# Edits to a nanobody against an Achromobacter LprI-like protein

A helical surface that mixes acidic and basic side chains with tyrosines and leucines poses a double problem: a binder must cover the nonpolar patches without leaving nearby polar groups buried and unpaired. The target here is a lysozyme inhibitor LprI-like N-terminal domain-containing protein from Achromobacter, and the binder is a 113-residue nanobody (VHH). All structures and binding effects described are computed predictions, not experimental measurements.

Target sequence: MRIAIMAAAGLMLMQAAGAQAQPQPQLRPIDCSKAATQTDMSMCADQAYRKSDADLNAAYKEVNARLKDDKTALTQFHAAQRAWLFFRDAECAFASAGTSGGSAYPMALSTCLDKLTQARTKELQAYLKCEEGDLTCPVPGKP

Starting nanobody: DVQLVESGGGLVQPGGSLRLSCAASESLFRFLWMAWYRQGPGEQRELVAVIASLGGTDYADSVKGRFTISRDNAKNMVYLLMSNLRPEDTAVYYCNRFGGGPWGQGTQVTVSS

Modelled complex:
Amino acid sequence: MRIAIMAAAGLMLMQAAGAQAQPQPQLRPIDCSKAATQTDMSMCADQAYRKSDADLNAAYKEVNARLKDDKTALTQFHAAQRAWLFFRDAECAFASAGTSGGSAYPMALSTCLDKLTQARTKELQAYLKCEEGDLTCPVPGKP
Amino acid sequence: DVQLVESGGGLVQPGGSLRLSCAASESLFRFLWMAWYRQGPGEQRELVAVIASLGGTDYADSVKGRFTISRDNAKNMVYLLMSNLRPEDTAVYYCNRFGGGPWGQGTQVTVSS
Repeated sequence: MRIAIMAAAGLMLMQAAGAQAQPQPQLRPIDCSKAATQTDMSMCADQAYRKSDADLNAAYKEVNARLKDDKTALTQFHAAQRAWLFFRDAECAFASAGTSGGSAYPMALSTCLDKLTQARTKELQAYLKCEEGDLTCPVPGKP
Repeated sequence: DVQLVESGGGLVQPGGSLRLSCAASESLFRFLWMAWYRQGPGEQRELVAVIASLGGTDYADSVKGRFTISRDNAKNMVYLLMSNLRPEDTAVYYCNRFGGGPWGQGTQVTVSS
């Protein structure tokens, strides 16, 4: 079981003040299509965000690599990504505010972050699929 | 607001190593993408390294293979391990949220013989 991951996220997680419970490690794998308890649902929301965060980083790295010889485009991409992260963090703080201080707050926050992060990842992945010669796409095709 | 305290800078010879630390006072630190920046004499601040919430990383080309960014979400810490230092790495180093925020005081790194 992924106890090391749960331990790193569990007791030592930097939760907002007021988080009531940490997800508990399960002795068996959780099928997130069948999560029924609040503990299971919170763990699944955290897993989903962990995946979308890793996917976004991978896409971010690849866009940087494609733009490495175009300093202007790279600067513009970094500015766009920073602005998007500022928006994401502010929006999810706003969207989850009603659960602040309660046991549902970590799940509400992770769910919002996951939703927005998945959408941005798809946008970056679309840039990576630009056809050669497409002047409307800011990222050059893979050589 | 996130408050950031950089430390670990100093004087080091070319080829040497140094580890920078950044302490963050933020309850939601584990969700933030964090970064190290640097500003050399008379230069604009530039991005050095980025670390995603779960530890995925990316680096400026000038430091790839020599610098390692890492984080400890339990301690609200970000680190920059700098190896094989060169005089060109001389700068004030800053950590910050990659999405932006107030700057700390920074920590001076000087690489000279």

Numbering is sequential along each chain and follows no antibody scheme. In the starting model, the binder's CDR1 loop reaches target Asp46, Tyr49 and Leu109, and its Trp33 hydrogen-bonds to target Asp53. CDR2 follows the target helix from Tyr49 to Asn64, while CDR3 meets target Tyr60, Arg82 and Leu85. Every edit is in the binder, and each variant is made from, and compared with, the best design so far.

(1) Phe31Tyr + Gly56Lys. In CDR1, Phe31 packs against target Tyr49, Leu109 and Leu113 and has a backbone hydrogen bond with Arg88; Gly56 in CDR2 only grazes target Asn57. Predicted binding is greatly reduced, and the nanobody cannot be placed with confidence. A hydroxyl among leucines or a long side chain in place of glycine could each be responsible.

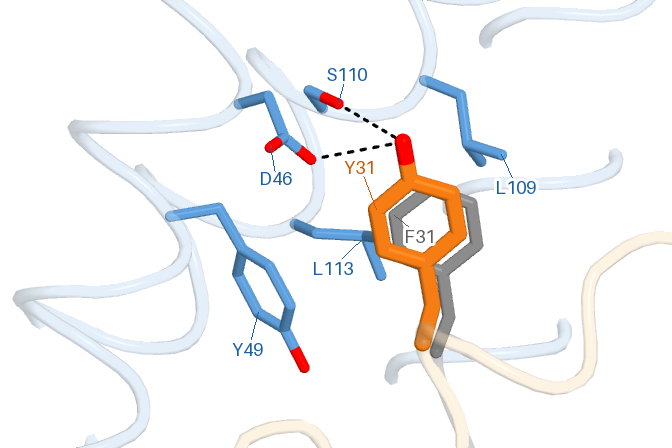
Phe31Tyr beside target Tyr49, Leu109 and Leu113, with the old side chain in gray, the new one in orange and target residues in blue. The close-ups each come from a single predicted structure, whose polar contacts are dashed; the description keeps to bonds found in a majority of the models.

(2) Phe98Tyr. This CDR3 ring lies against target Tyr60, Arg82 and Leu85. Predicted affinity is lower. The tyrosine keeps that packing and adds a hydrogen bond to target Tyr60, so the contacts alone do not explain the loss. The new bond may not repay the cost of removing water from the hydroxyl.

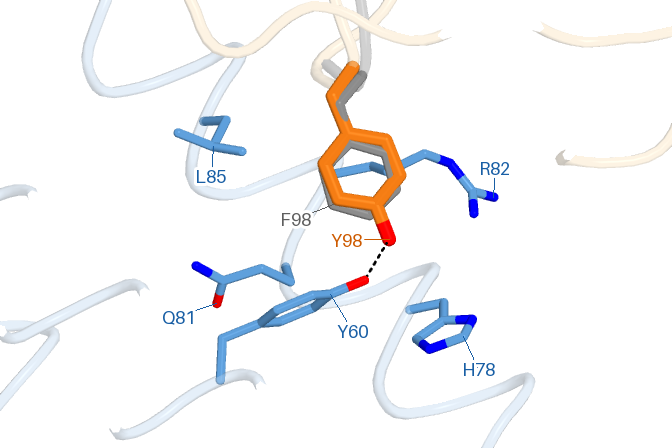
Phe98Tyr with target Tyr60, His78, Gln81, Arg82 and Leu85.

(3) Phe98Glu. An acid replaces the same ring beside target Tyr60, Arg82 and Leu85. The modelled interface deteriorates sharply, leaving no reliable pose. Although glutamate could in principle pair with target Arg82, this patch appears to need nonpolar surface more than a complementary charge.

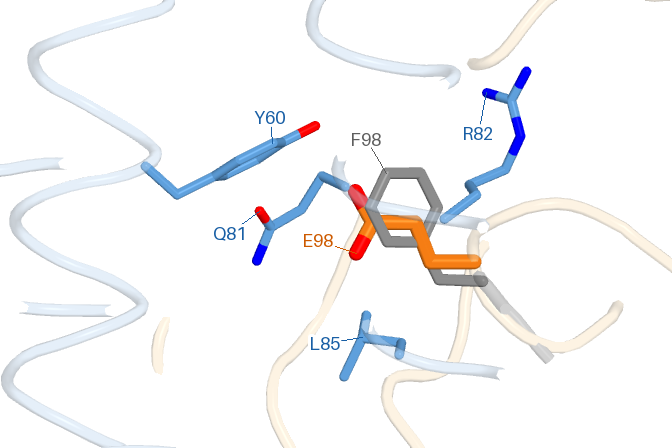
Phe98Glu laid onto the earlier design's pose, with target Tyr60, Arg82 and Leu85.

(4) Glu26Thr + Arg97Tyr. Glu26 in CDR1 has no persistent target contact, and Arg97 in CDR3 just brushes target Phe86. Predicted binding is reduced. The pose shifts: binder Tyr97 packs against target Leu11, binder Leu28 gains target Met14, and binder Thr26 lightly touches target Met14 and Gln15. These contacts near the target's N-terminus may come at the expense of the original fit.

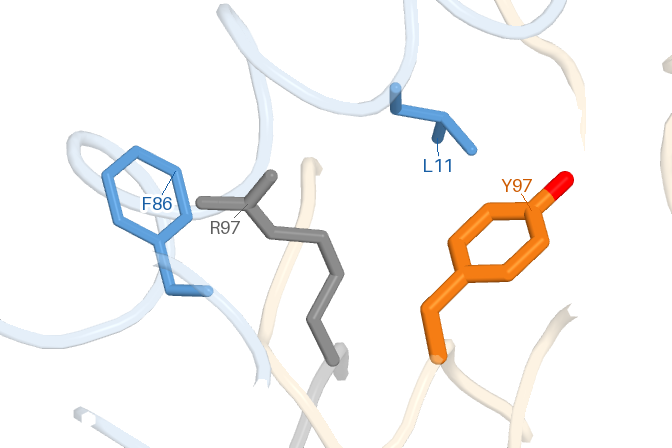
Arg97Tyr with target Leu11 and Phe86.

(5) Phe31Leu + Gly99Thr. Phe31 sits among target Tyr49, Leu109 and Leu113, while Gly99 in CDR3 skims target Arg82, Leu85 and Phe86. Predicted affinity is much lower, and the binding geometry becomes uncertain. Leucine may fill the ring's space poorly, or the branched threonine may crowd CDR3.

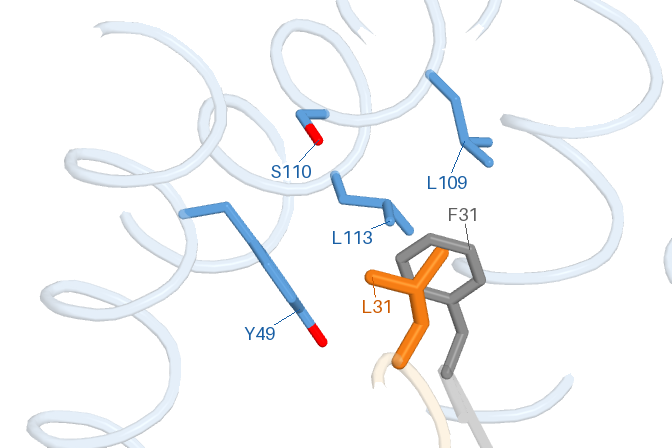
Phe31Leu with target Tyr49, Leu109, Ser110 and Leu113.

(6) Arg30Met + Asp58Gln. Arg30 in CDR1 forms a salt bridge with target Asp46; Asp58 in CDR2 rests against target Tyr60 and Lys61 and hydrogen-bonds to Asn64. The modelled interface deteriorates severely, with no dependable placement of the binder. Each edit removes a charge next to an opposite one on the target, which plausibly contributes.

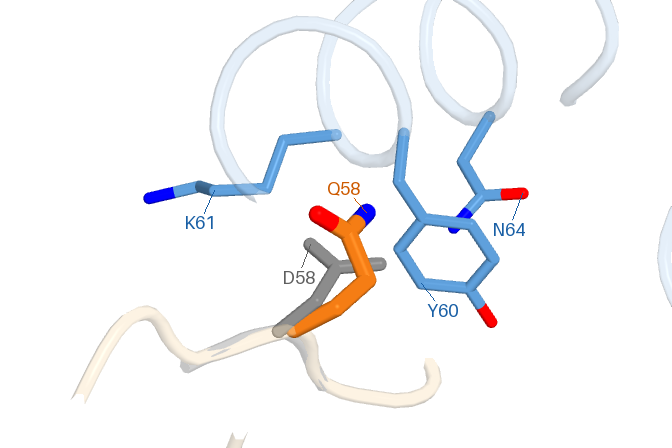
Asp58Gln laid onto the earlier design's pose, with target Tyr60, Lys61 and Asn64.

(7) Leu32Tyr + Gly56Asp. Leu32 in CDR1 makes marginal contact with target Asp89, as Gly56 does with target Asn57. Predicted binding is strongly reduced. Both new side chains pack against those neighbors, and binder Trp33 gains packing with target Asp53. However, Asp53 loses a hydrogen bond from binder Ser53 and a backbone hydrogen bond from binder Leu54, suggesting that the added packing is a poor trade for these polar partners.

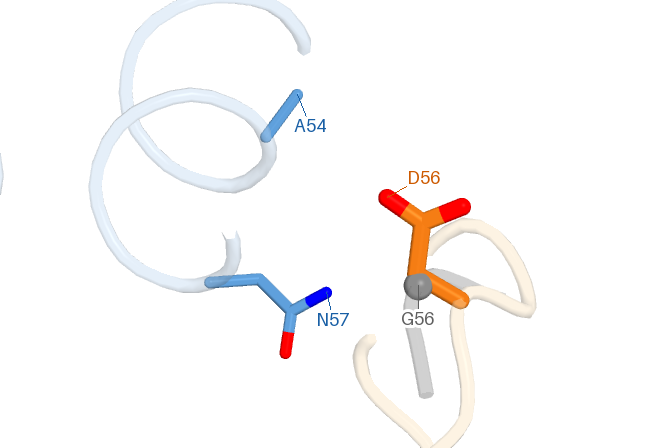
Gly56Asp with target Ala54 and Asn57.

(8) Ala52Asn + Phe98Trp. Ala52 in CDR2 contacts target Asn57, and Phe98 covers target Tyr60, Arg82 and Leu85. The result is a far lower predicted affinity, without a well-defined pose. Both edits enlarge residues already packed against the target, so crowding at either site is a reasonable inference.

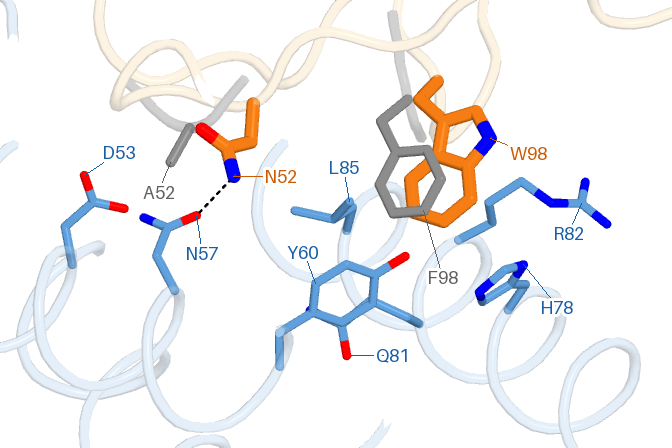
Ala52Asn + Phe98Trp with target Asp53, Asn57, Tyr60, Arg82 and Leu85.

(9) Arg30Thr. A short, neutral residue replaces the arginine paired with target Asp46. Predicted binding is greatly reduced, and no trustworthy complex emerges. As the only edit, this one shows that position 30 matters in the model, probably because threonine has neither the charge nor the reach to engage that acid.

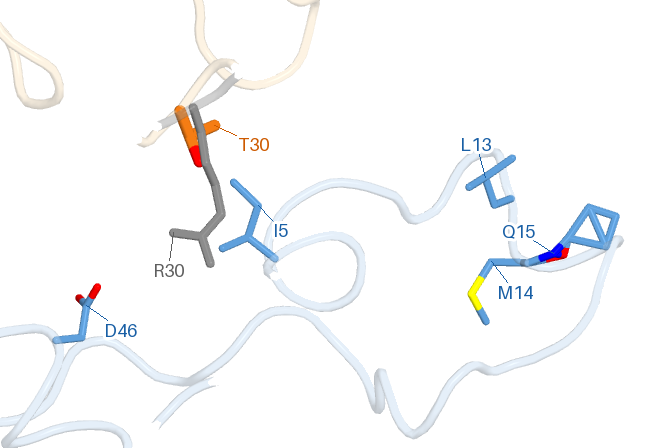
Arg30Thr with target Ile5, Leu13, Met14, Gln15 and Asp46.

(10) Arg30Leu + Gly99Glu. Arg30 pairs with target Asp46, and Gly99 lies at the edge of target Arg82, Leu85 and Phe86. The modelled interface deteriorates markedly, and the pose is unresolved. Loss of the positive charge would agree with variant 9, although the glutamate may carry its own penalty.

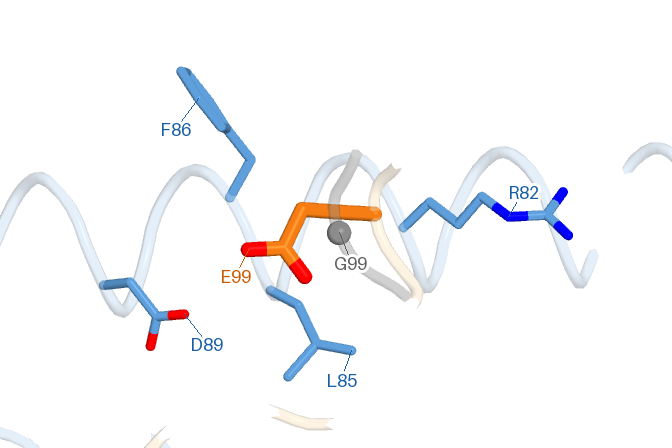
Gly99Glu with target Arg82, Leu85, Phe86 and Asp89.

(11) Gly56Gln. The glycine makes only glancing contact with target Asn57. Predicted affinity is much lower, and the binder has no assured position. Since variants carrying lysine and aspartate here also fare badly, the cause is probably not charge. The CDR2 turn may need glycine's small size or backbone freedom.

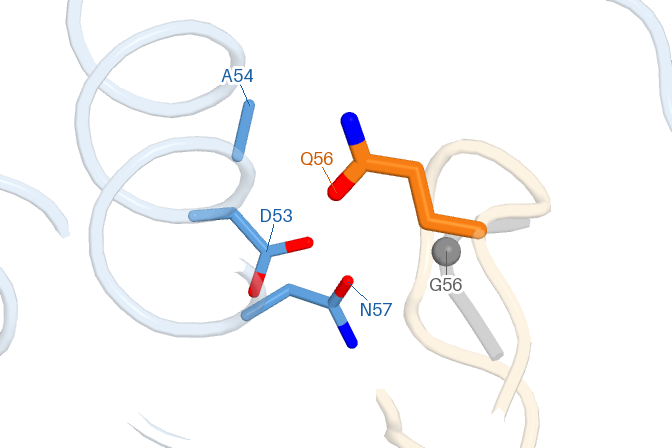
Gly56Gln with target Asp53, Ala54 and Asn57.

(12) Phe29Leu + Arg97Pro. Phe29 in CDR1 makes no lasting contact with the target, and Arg97 scarcely reaches target Phe86. Predicted binding is heavily reduced, with no credible pose. Direct contacts explain little here. Phe29 may support CDR1 from within, or proline may distort the base of CDR3.

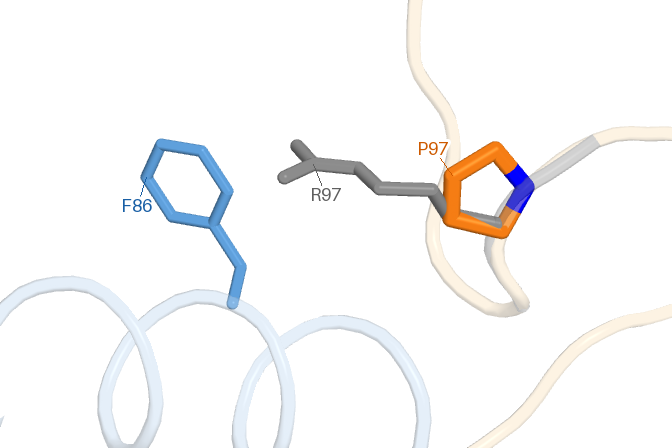
Arg97Pro laid onto the earlier design's pose, with target Phe86.

(13) Arg30Asn + Phe98Asp. The old residues supply the salt bridge to target Asp46 and the ring against target Tyr60, Arg82 and Leu85. The modelled interface deteriorates greatly, and its arrangement is no longer clear. In light of variants 3 and 9, losing either the positive charge or the ring might be enough.

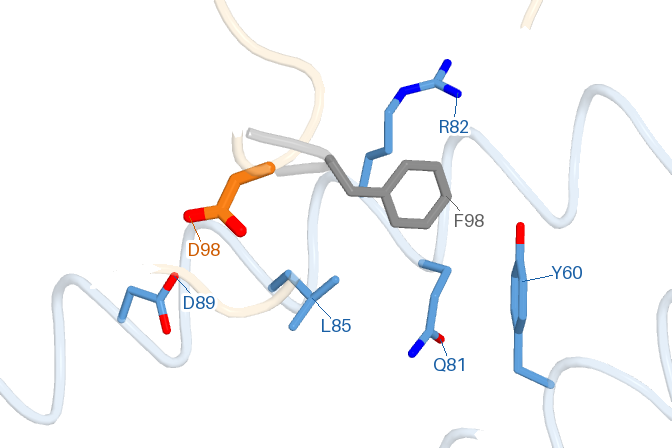
Phe98Asp laid onto the earlier design's pose, with target Tyr60, Arg82, Leu85 and Asp89.

(14) Thr57Pro. In CDR2, Thr57 lightly contacts target Asn57 and Lys61. Predicted binding is improved. Binder Pro57 has a backbone hydrogen bond with target Lys61, and binder Gly56 gains one with target Asn57, although binder Asp58 loses its packing against target Tyr60. Proline restricts the backbone and may hold the loop in a shape that suits these bonds. The edit is carried forward in the best design so far.

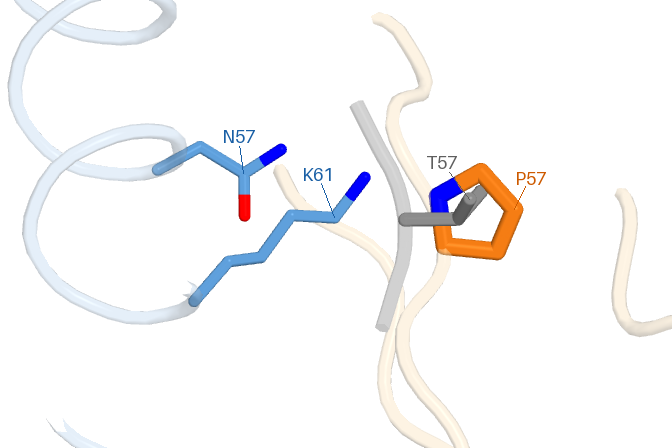
Thr57Pro with target Asn57 and Lys61.

(15) Ser53Tyr + Pro57Asp. Ser53 in CDR2 hydrogen-bonds to target Tyr49 and Asp53 and packs against Tyr49, while Pro57 has its backbone bond with target Lys61. Predicted affinity is far lower, and the complex cannot be modelled reliably. Tyrosine may be too large for the serine's polar niche, and removing proline presumably gives up its benefit.

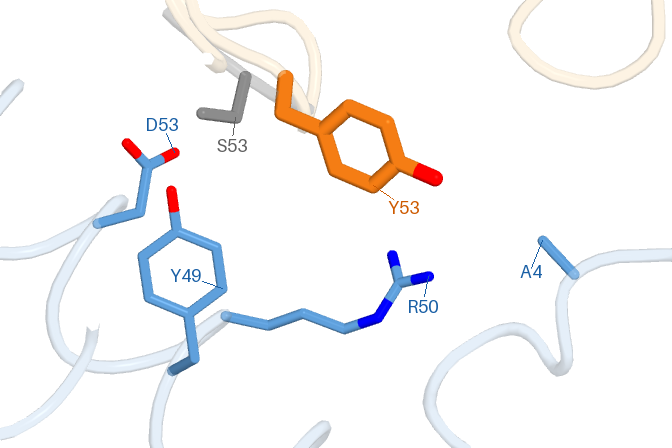
Ser53Tyr with target Ala4, Tyr49, Arg50 and Asp53.

(16) Leu32Phe. The leucine only just reaches target Asp89. The modelled interface deteriorates. Phenylalanine packs against that acid, as tyrosine does in variant 7. An aromatic ring here may shield the carboxylate from water without supplying a hydrogen bond in return.

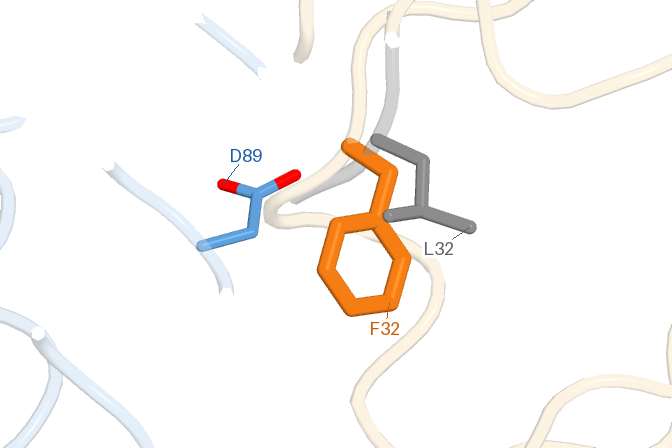
Leu32Phe with target Asp89.

(17) Arg30Lys + Leu54Phe. In the best design so far, unlike the starting model, Arg30 has no stable target contact; Leu54 in CDR2 leans on target Arg50. Predicted affinity is higher. Lys30 forms a salt bridge with target Asp46, and Phe54 spreads across target Tyr49, Arg50 and Asp53, with a backbone hydrogen bond to Asp53. Renewed charge pairing and broader packing may both help, but their contributions cannot be separated. Both edits are carried forward.

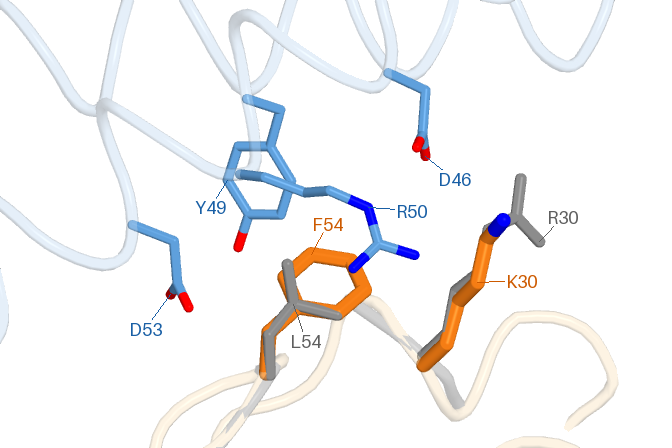
Arg30Lys + Leu54Phe with target Asp46, Tyr49, Arg50 and Asp53, the old binder laid onto the new pose.

(18) Ser53Pro + Gly99Asp. Ser53 hydrogen-bonds to target Tyr49 and Asp53 and also has a backbone bond with Asp53, while Gly99 grazes target Arg82, Leu85 and Phe86. Predicted binding is sharply reduced, and no convincing pose remains. Proline lacks both the hydroxyl and the backbone NH, which would likely disrupt these bonds. The new aspartate may also be unwelcome near target Asp89.

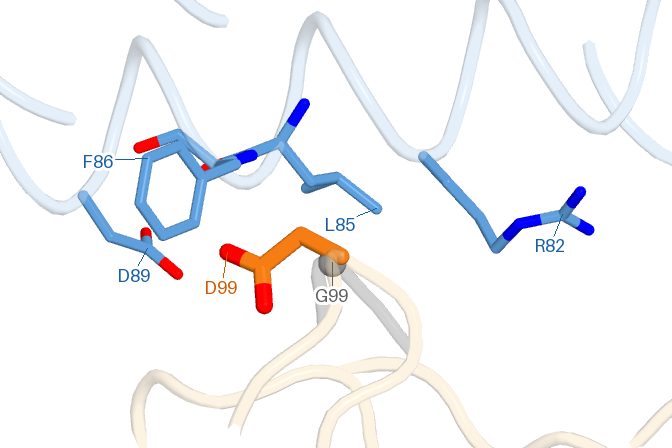
Gly99Asp laid onto the earlier design's pose, with target Arg82, Leu85, Phe86 and Asp89.

The best design overall is variant 17, which carries Arg30Lys + Leu54Phe + Thr57Pro. Its predicted binding is greatly improved over the start, and its interface is modelled with confidence.

Final nanobody: DVQLVESGGGLVQPGGSLRLSCAASESLFKFLWMAWYRQGPGEQRELVAVIASFGGPDYADSVKGRFTISRDNAKNMVYLLMSNLRPEDTAVYYCNRFGGGPWGQGTQVTVSS

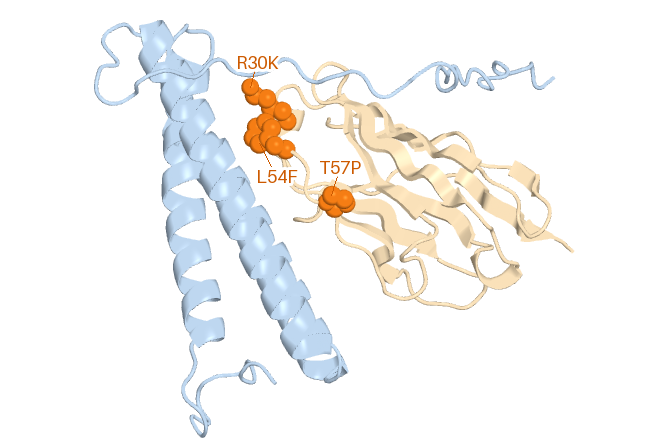
The final complex, with the target in pale blue, the binder in pale orange and the side chains that differ from the start as orange spheres.

For this target, the predictions favor a long, positive side chain at binder position 30, facing target Asp46, and phenylalanine at 98, against target Tyr60, Arg82 and Leu85. In CDR2 they favor glycine at 56 followed by proline at 57. The best model also has phenylalanine at 31 on the target's Tyr49, Leu109 and Leu113 patch, a small hydrogen-bonding serine at 53 facing target Asp53, and an aromatic ring at 54, though the evidence for these comes from paired edits. Binder Trp33 bonds to target Asp53 and spans target Leu56, Asn57, Tyr60 and Leu85, while binder Leu28 covers target Tyr105 and Leu109. Neither is edited, so their value is inferred from contacts alone.

The predictions disfavor neutral residues at binder position 30, acids or tyrosine at 98, side chains at 56 and aromatic rings at 32. Replacing binder Gly99 also fares poorly, though always alongside another edit. Added contact is not sufficient in these models: the favored designs extend packing and backbone hydrogen bonding while keeping polar partners around target Asp53.